A nanobody against a gamma-glutamylcyclotransferase AIG2-like protein

The target is a gamma-glutamylcyclotransferase AIG2-like domain-containing protein from Synechocystis: MTVKVFVYGTLMPGECNHQAYCPSQIEPPARGYVLGQIYHLQHFGYPAMAIGQDRVWGYCLTFPPNFFLDQLDSLEDYQAERDPEENVYERCWATVFDPQGGEMAGAWLYRMDPRKIERYGGIYLPTGCWSGCQEFPH

The starting binder is a nanobody of 117 residues: EVQLVESGGGLVQPGRSLTLSCAASGSISSFKFMGWYRQAPGKQRELVAAILAGRSNYADSVKGRFTISRDNAKNSIYLQMNSLRPEDTALYYCARGRFFDGEDAYWGQGTQVTVSS

Predicted structure:
């Protein structure tokens, strides 16, 4: 079975971590959204998504069945058997929707606890869209 | 008790390089924020470089010249400073903590970097 990952930040096509961490894709990235709330971590220059009901826009990436999430987990400081308080992000499973609102796929993604987002200075993005080149308010 | 000790500062000519080191002691396993700040005379302390999770971020004034890195086995972080300019002259502080603010962040005493002819 293929491995699907939904990305909404620096791992998106054209963003700084895409080439290094997403080389083995077997389908073009598919634009879509998940339900959540996205923030910009102003001091760190990348986003975090909490649980929520906004449309958080990004891409569903598709990898071969033998793709290991180890490098992505390391990037996000996630360990499955570690106390969640010691992880920066948590890896989760979520439904990805196509732009018309139909269910497109299930995928892995990385969410952050809202309490951590607050403590890391998260700025709420009401558009549900993050880009590495956009300006963010304080 | 957590202690942070910076080293590697000094007087150098413009265009040269320095590597700053920050060694931590004490119980720091949950300290996910790692950063370098600097404070020039008469200016506010500014965040120069930071690591959170596997990503680094830099102040615009140092992008492309400075690199933050870490060695978890030695409980250390580093700041490689290339192409140094006189405006990089400052006291450089290492900071680590669970978060970057309040009682969840620790700072060292600083190491002086002076860039002058």
């Amino acid at each position: 079975m293929t491995v699907k990952v939904f990305v909404y930040g620096t791992l998106m096509p054209g963003e700084c971590n895409h080439q290094a961490y997403c080389p083995s894709q077997i389908e073009p990235p598919a634009r879509g959204y998940v339900l959540g709330q996205i923030y910009h971590l102003q001091h760190f220059g990348y986003p975090a998504m909490a649980i929520g009901q906004d449309r958080v826009w990004g891409y569903c990436l598709t990898f071969p069945p033998n793709f290991f999430l180890d490098q992505l987990d390391s990037l996000e400081d996630y360990q499955a058997e570690r106390d969640p308080e010691e992880n920066v992000y948590e890896r989760c499973w979520a439904t990805v929707f196509d732009p018309q609102g139909g269910e497109m796929a299930g995928a892995w993604l990385y969410r952050m606890d809202p309490r951590k987002i607050e403590r890391y200075g998260g700025i709420y993005l009401p558009t549900g869209c993050w880009s590495g080149c956009q300006e963010f308010p304080h | 008790e957590v202690q942070l000790v910076e080293s590697g500062g000094g007087l150098v000519q413009p265009g040269r390089s320095l590597t700053l080191s920050c060694a931590a002691s004490g119980s720091i396993s949950s300290f996910k924020f790692m950063g370098w700040y600097r404070q020039a005379p008469g200016k506010q302390r500014e965040l120069v470089a930071a690591i959170l999770a596997g990503r680094s971020n830099y102040a615009d004034s140092v992008k492309g010249r400075f690199t933050i890195s870490r060695d978890n086995a030695k409980n250390s972080i580093y700041l490689q400073m290339n192409s140094l300019r006189p405006e990089d002259t400052a006291l450089y502080y290492c900071a680590r903590g669970r978060f970057f603010d309040g009682e969840d962040a620790y700072w060292g005493q600083g190491t002086q970097v002076t860039v002058s002819s």

Residues are numbered sequentially along each chain, not by an antibody scheme. All structures and binding effects described here are computed rather than measured.

The target site combines aromatic and aliphatic surface (Phe44, Tyr46, Leu75, Val88, Tyr120) with acidic groups (Glu76, Asp77, Glu85, Glu86) and basic ones (Arg82, Lys116, Arg119). The binder's CDR1 meets target Asp77, Val88 and Phe44, its CDR2 spans Phe44, Tyr46, Leu75 and Glu76, and its CDR3 lies against the helical residues Lys116, Arg119 and Tyr120. Each variant is made from the parent sequence, meaning the best binder design so far.

Phe100Thr + Gly102Glu alters CDR3, where Phe100 rests against target His43, Phe44 and Tyr120 and Gly102 has no regular partner. The predicted effect is inconsequential, and the parent sequence stays. Thr100 keeps the same neighbours and hydrogen-bonds to the backbone of target Arg119, while Glu102 remains free. A ring may therefore be dispensable at position 100.

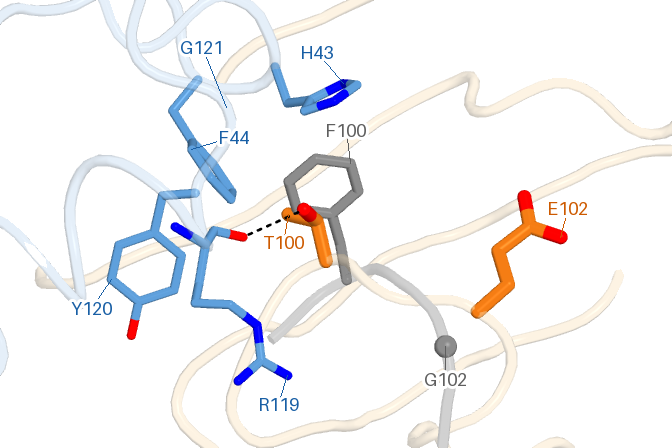
Phe100Thr + Gly102Glu beside target His43, Phe44, Arg119 and Tyr120, with old side chains gray, new ones orange and target residues blue. Here and below, any dashes link polar atoms that lie close in one sampled model; the description keeps to bonds found in a majority of the models.

Phe31Leu changes a CDR1 residue that makes no lasting contact with the target. With this edit, the binder's modelled hold tightens greatly, and the variant becomes the parent sequence. Leu31 makes no lasting contact either, so the contacts do not explain the gain; an effect on loop conformation is possible.

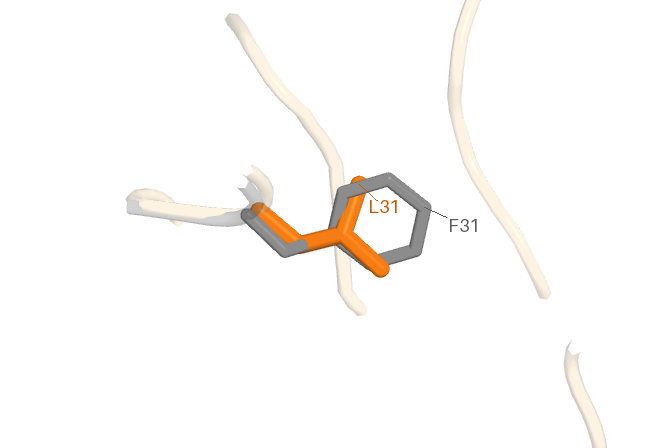
Phe31Leu, with no target residue near enough to be drawn.

Phe33Val + Arg55Tyr replaces a CDR1 ring lying on target Phe44 and a CDR2 arginine that salt-bridges to target Glu76, hydrogen-bonds to Thr10 and leans on Tyr46 and Leu75. The variant is expected to bind less avidly than the parent sequence and is dropped. Val33 touches target Phe44 and Tyr120. Tyr55 keeps the arginine's neighbours and hydrogen-bonds to Glu76, but loses the salt bridge and the bond to Thr10. The missing charge is a plausible cause, though Val33 may contribute.

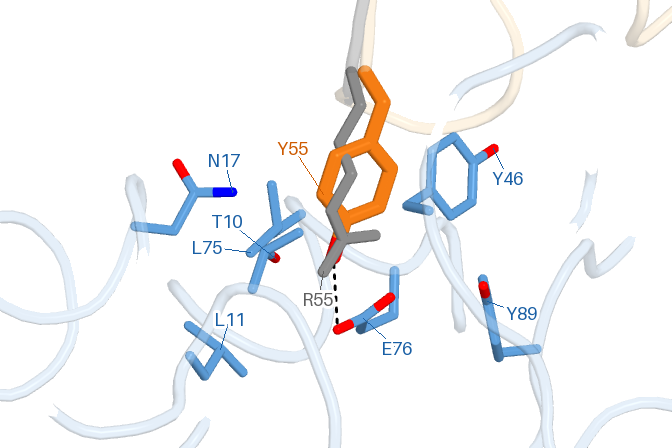
Arg55Tyr among target Thr10, Tyr46, Leu75 and Glu76.

In Ser30Gly + Phe99Tyr, the original CDR1 serine grazes target Glu86, and the CDR3 phenylalanine lies against target Lys116, Arg119 and Tyr120. The predicted association seems to hold, and the parent sequence is retained. Both new residues keep the old contacts, suggesting that there is room for a hydroxyl on the ring.

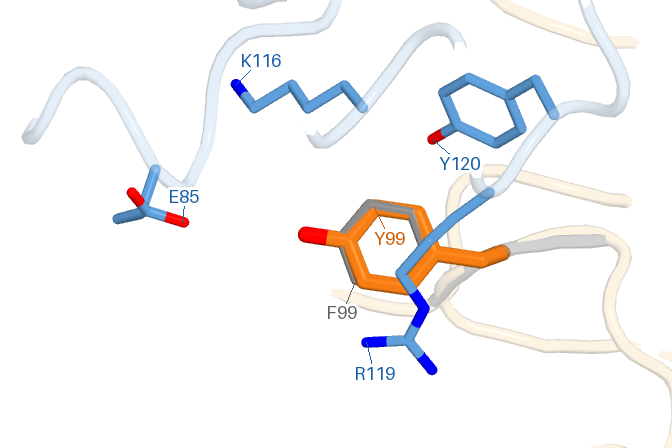
Phe99Tyr near target Glu85, Lys116, Arg119 and Tyr120.

Phe33Leu + Phe99Asp exchanges the ring on target Phe44 and the ring on target Lys116, Arg119 and Tyr120. Versus the parent sequence, this is predicted to be by far the weaker binder, and it is discarded. No reliable binding geometry emerges. Aspartate might seem suited to basic neighbours, but probably cannot replace a ring against their long carbon chains. The share due to Leu33 is unknown.

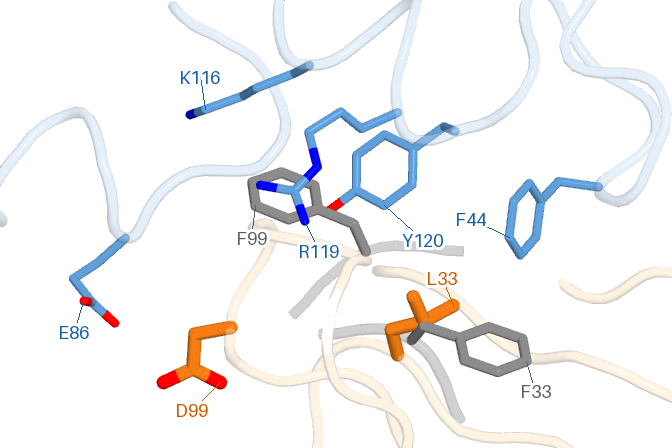
Phe33Leu + Phe99Asp laid onto the earlier design's pose, with target Phe44, Lys116, Arg119 and Tyr120.

Lys32Tyr edits a CDR1 lysine that salt-bridges to target Asp77, hydrogen-bonds to the Glu86 backbone and touches Val88, close to the like charge of Arg82. Following this edit, the binder is computed to bind much more weakly, so Lys32 stays. The variant cannot be placed with confidence. A rigid, neutral ring presumably cannot reproduce the polar contacts of the flexible amine.

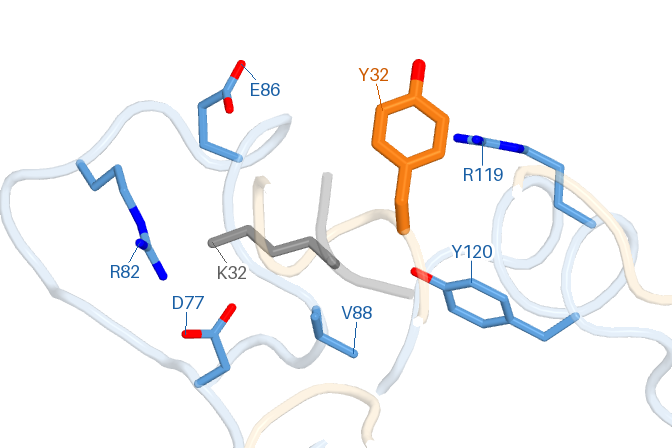
Lys32Tyr near target Asp77, Arg82, Glu86 and Val88.

Phe99Leu substitutes an aliphatic side chain for the ring on target Lys116, Arg119 and Tyr120. The computed verdict is strongly detrimental, and the edit is not kept. Leu99 still reaches Arg119 and Tyr120 but misses Lys116. Binder Leu52 and Asn57 also lose their packing against target Tyr46 and His43, respectively, and binder Phe100 loses a backbone hydrogen bond to Arg119. A broad, flat ring here may help seat the whole interface.

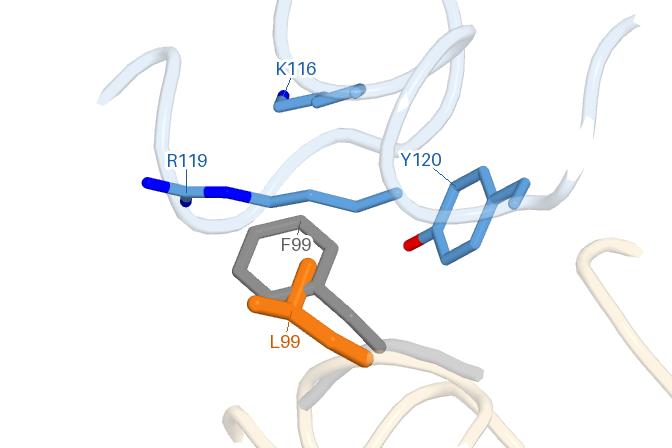
Phe99Leu against target Lys116, Arg119 and Tyr120.

Leu52Phe enlarges a CDR2 residue nestled among target Phe44, Tyr46, Val88 and Tyr120, with its backbone hydrogen-bonded to Tyr46. The predicted hold on the target loosens sharply, and leucine is retained. The modelled complex is too uncertain to supply contacts, but the ring may not fit this hydrophobic hollow.

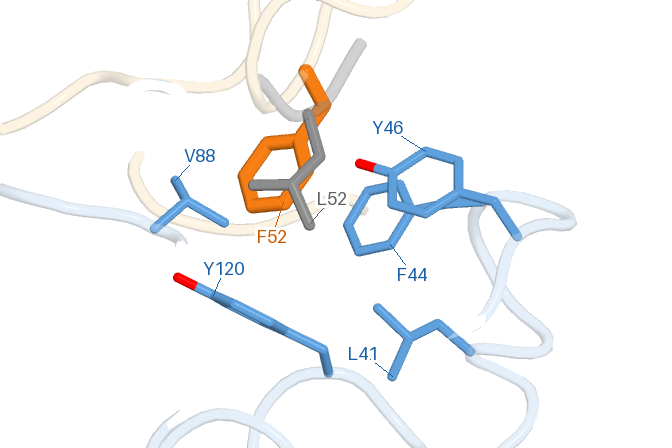
Leu52Phe among target Leu41, Phe44, Tyr46, Val88 and Tyr120.

Lys32Arg changes the cation that meets target Asp77, Glu86 and Val88. This variant is expected to bind less avidly than the parent sequence, which stands. Arg32 keeps the Asp77 salt bridge and stays near target Arg82, but the hydrogen bond to the Glu86 backbone disappears, as does the packing of binder Asn57 against target His43. The geometry of the charged group thus appears to matter as well as its sign.

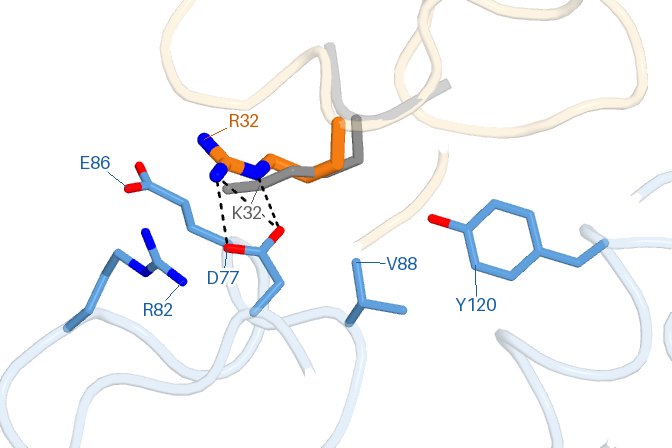
Lys32Arg beside target Asp77, Arg82, Glu86 and Val88.

Leu52Gly + Phe99Gln alters both the leucine among the target's aromatic residues and the ring on its Lys116, Arg119 and Tyr120. The modelled association seems to deteriorate severely, and neither edit is carried forward. No dependable arrangement of the complex is found. Both edits remove nonpolar surface, and either could be responsible.

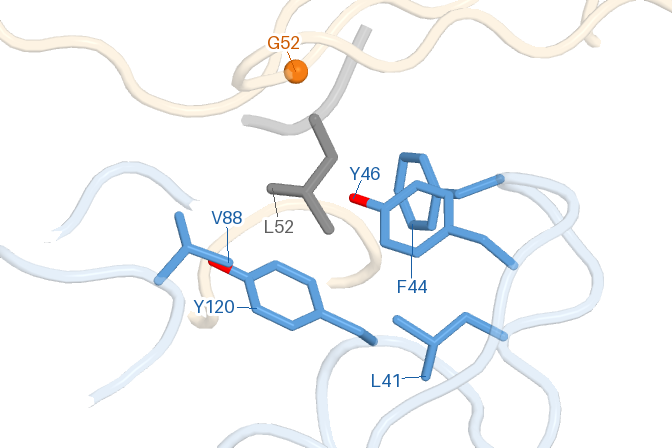
Leu52Gly laid onto the earlier design's pose, with target Phe44, Tyr46, Val88 and Tyr120.

Arg55Ile + Phe100Glu replaces the partner of target Glu76 and Thr10, together with the ring on target His43, Phe44 and Tyr120. The variant is predicted to be a much weaker binder than the parent sequence and is set aside. Its position on the target is unresolved. Isoleucine cannot form the salt bridge, and glutamate would bring charge against aromatic surface, but these likely costs cannot be separated.

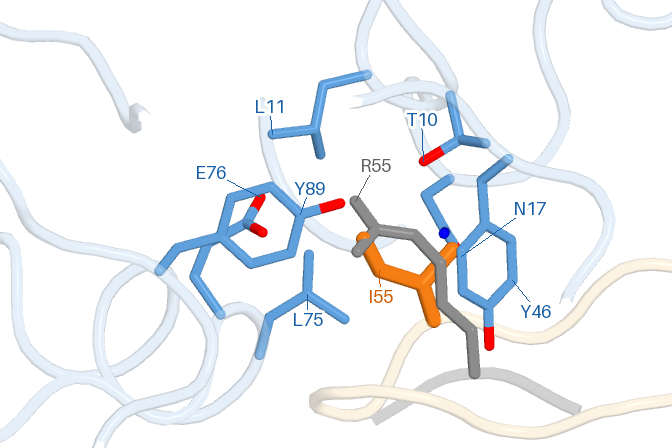
Arg55Ile near target Thr10, Tyr46, Leu75 and Glu76.

Phe33Asp + Asp101Arg edits the ring on target Phe44 and a CDR3 aspartate joined to target Arg119 by a salt bridge and a backbone hydrogen bond. Following these edits, predicted binding is far weaker, and the parent sequence stays. Asp33 lies against target Phe44 and Tyr120, while Arg101 only brushes Arg119. Binder Lys32 loses its packing with target Asp77 and Glu86, and binder Leu47 replaces Asn57 in packing against target His43. Burial of a carboxylate and repulsion between the arginines could both contribute.

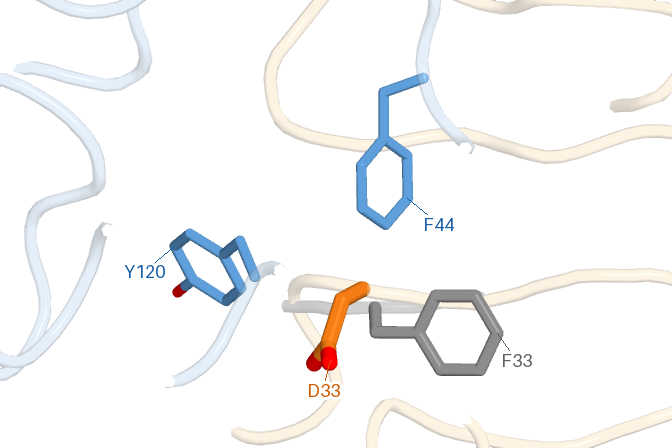
Phe33Asp beside target Phe44 and Tyr120.

Ala53Ile enlarges a CDR2 methyl group that touches target Glu76 and Val88. The edit is computed to be highly detrimental and is rejected. The binder has no well-defined placement, perhaps because a branched side chain pushes CDR2 away where binder Gly54 makes a backbone hydrogen bond with target Leu75.

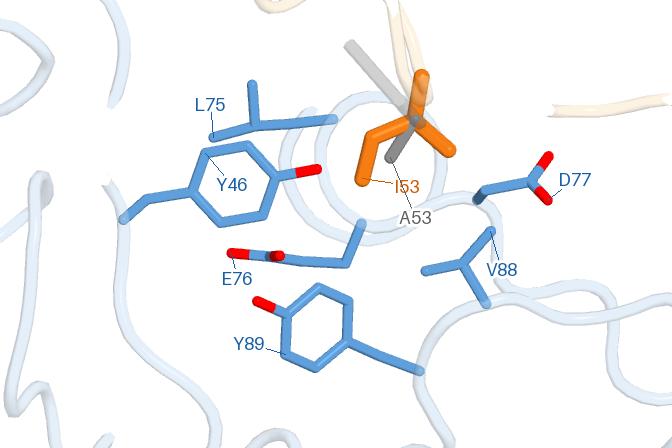
Ala53Ile among target Leu75, Glu76, Asp77 and Val88.

Ser29Val + Leu52Ile changes a CDR1 serine that skims target Glu86 and the leucine amid target Phe44, Tyr46, Val88 and Tyr120. The expected hold loosens greatly, and both edits are dropped. No trustworthy contacts can be read. Since Ser29 is peripheral, the shifted branch at position 52 is the likelier cause, although it is not tested alone.

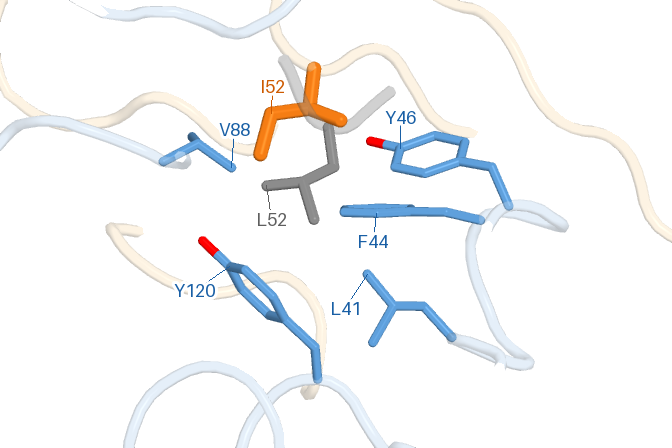
Leu52Ile with target Phe44, Tyr46, Val88 and Tyr120.

Ala50Arg + Ala53Pro replaces two CDR2 alanines, the first against target Phe44 and the second against target Glu76 and Val88. The variant is predicted to bind far less avidly than the parent sequence and goes no further. Its binding mode is uncertain. Arginine may crowd Phe44, and proline may distort the loop backbone.

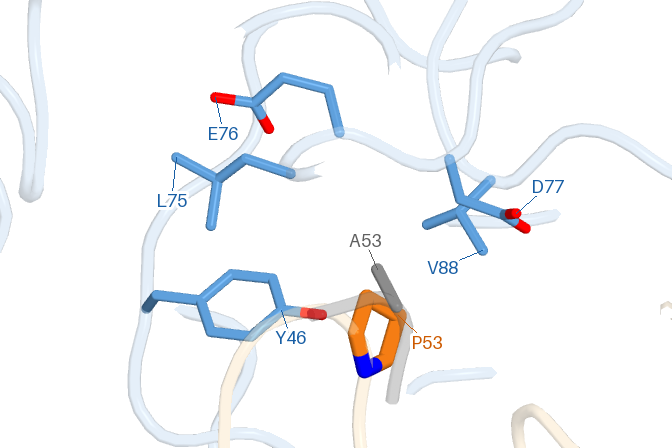
Ala53Pro near target Leu75, Glu76, Asp77 and Val88.

Ile28Thr edits a CDR1 residue with no persistent target contact. The computed association seems to improve, and this variant becomes the parent sequence. Thr28 also stays clear of the target, so any benefit of the smaller, more polar side chain is presumably indirect.

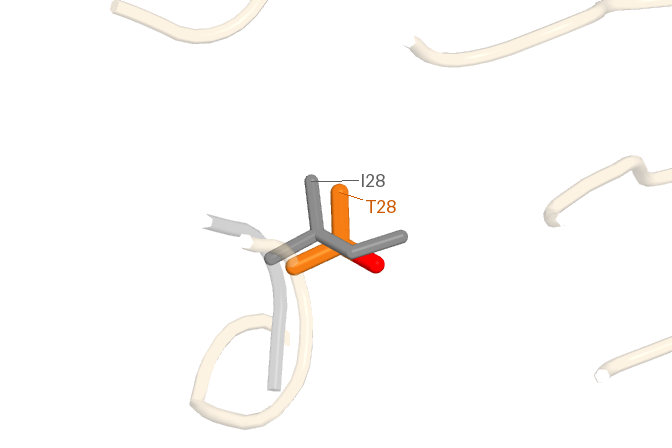
Ile28Thr, with no target residue close enough to be shown.

Phe99Tyr + Gly102Glu changes the ring on target Lys116, Arg119 and Tyr120 and the unengaged CDR3 glycine. Versus the parent sequence, this is the stronger predicted binder, and both edits are carried forward. Tyr99 keeps the same neighbours, and Glu102 finds no steady partner. Elsewhere, binder Arg98 gains a salt bridge to target Glu86, and binder Asp104 takes over from Glu103 in pairing with target Arg119, suggesting that CDR3 settles differently. Each edit appeared earlier in a neutral pair, so neither can be credited alone.

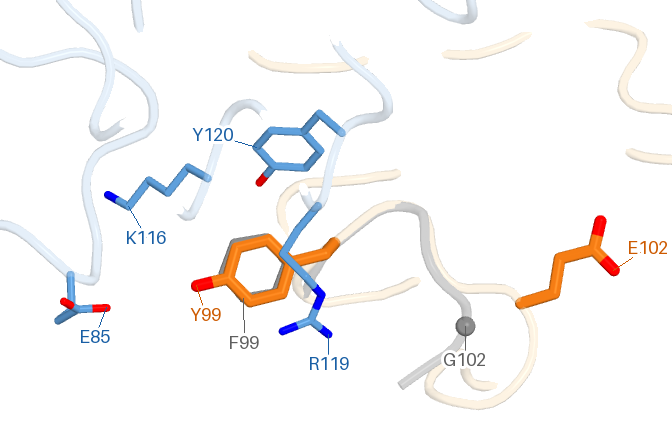
Phe99Tyr + Gly102Glu with target Glu85, Lys116, Arg119 and Tyr120.

Arg98Leu replaces the CDR3 arginine that now salt-bridges to target Glu85 and Glu86 and whose backbone hydrogen-bonds to target Tyr120. Following this edit, the binder is expected to bind more weakly, so arginine stays. Leu98 keeps only the backbone bond, and binder Lys32 no longer packs against Glu86. The lost charge pairing probably accounts for the decline.

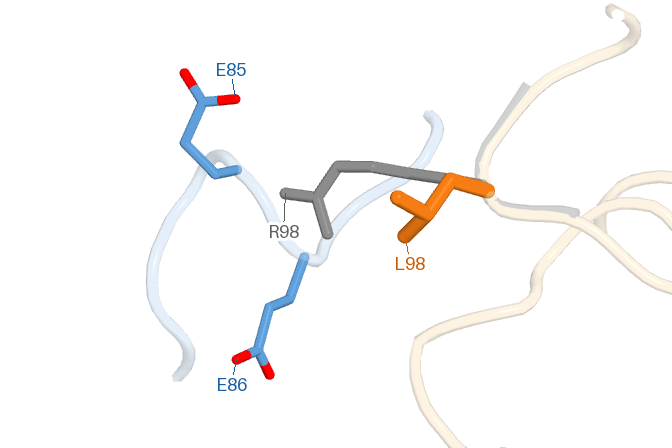
Arg98Leu beside target Glu85 and Glu86.

The best design carries Ile28Thr + Phe31Leu + Phe99Tyr + Gly102Glu. It has a confidently modelled interface and is predicted to bind far better than the starting nanobody. Its sequence is: EVQLVESGGGLVQPGRSLTLSCAASGSTSSLKFMGWYRQAPGKQRELVAAILAGRSNYADSVKGRFTISRDNAKNSIYLQMNSLRPEDTALYYCARGRYFDEEDAYWGQGTQVTVSS

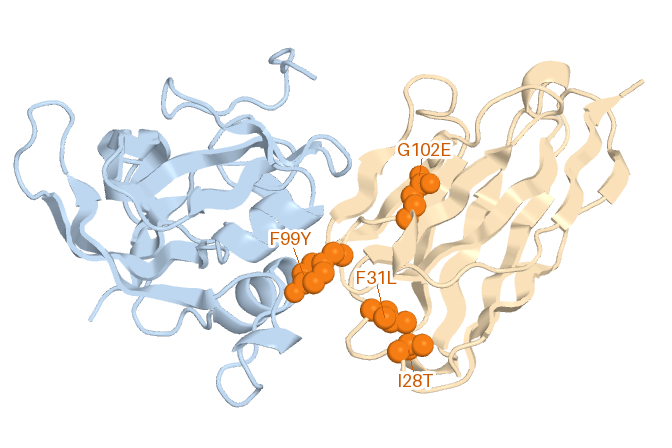
The final complex, with the target pale blue, the binder pale orange and side chains that differ from the start as orange spheres.

Against this target, the predictions favor a closely fitted nonpolar centre. Binder Leu52 sits among target Phe44, Tyr46, Val88 and Tyr120, with a small alanine at 53. Position 99 calls for an aromatic ring, phenylalanine or tyrosine, against target Lys116, Arg119 and Tyr120. Binder Phe33 and Ala50 are best left on target Phe44, although that evidence comes only from paired edits, whereas position 100 appears to accept threonine.

Around this centre, the predictions favor complementary charges: lysine in particular at binder position 32 for target Asp77, and arginine at 98 for target Glu85 and Glu86. Paired edits also support arginine at 55 for target Glu76 and aspartate at 101 for target Arg119. The models argue against removing these charges, adding bulk at 52 or 53, or giving up the ring at 99. The predicted gains come from variants that preserve this chemistry while changing loop positions without steady target contact: threonine at 28, leucine at 31, and glutamate at 102 together with tyrosine at 99.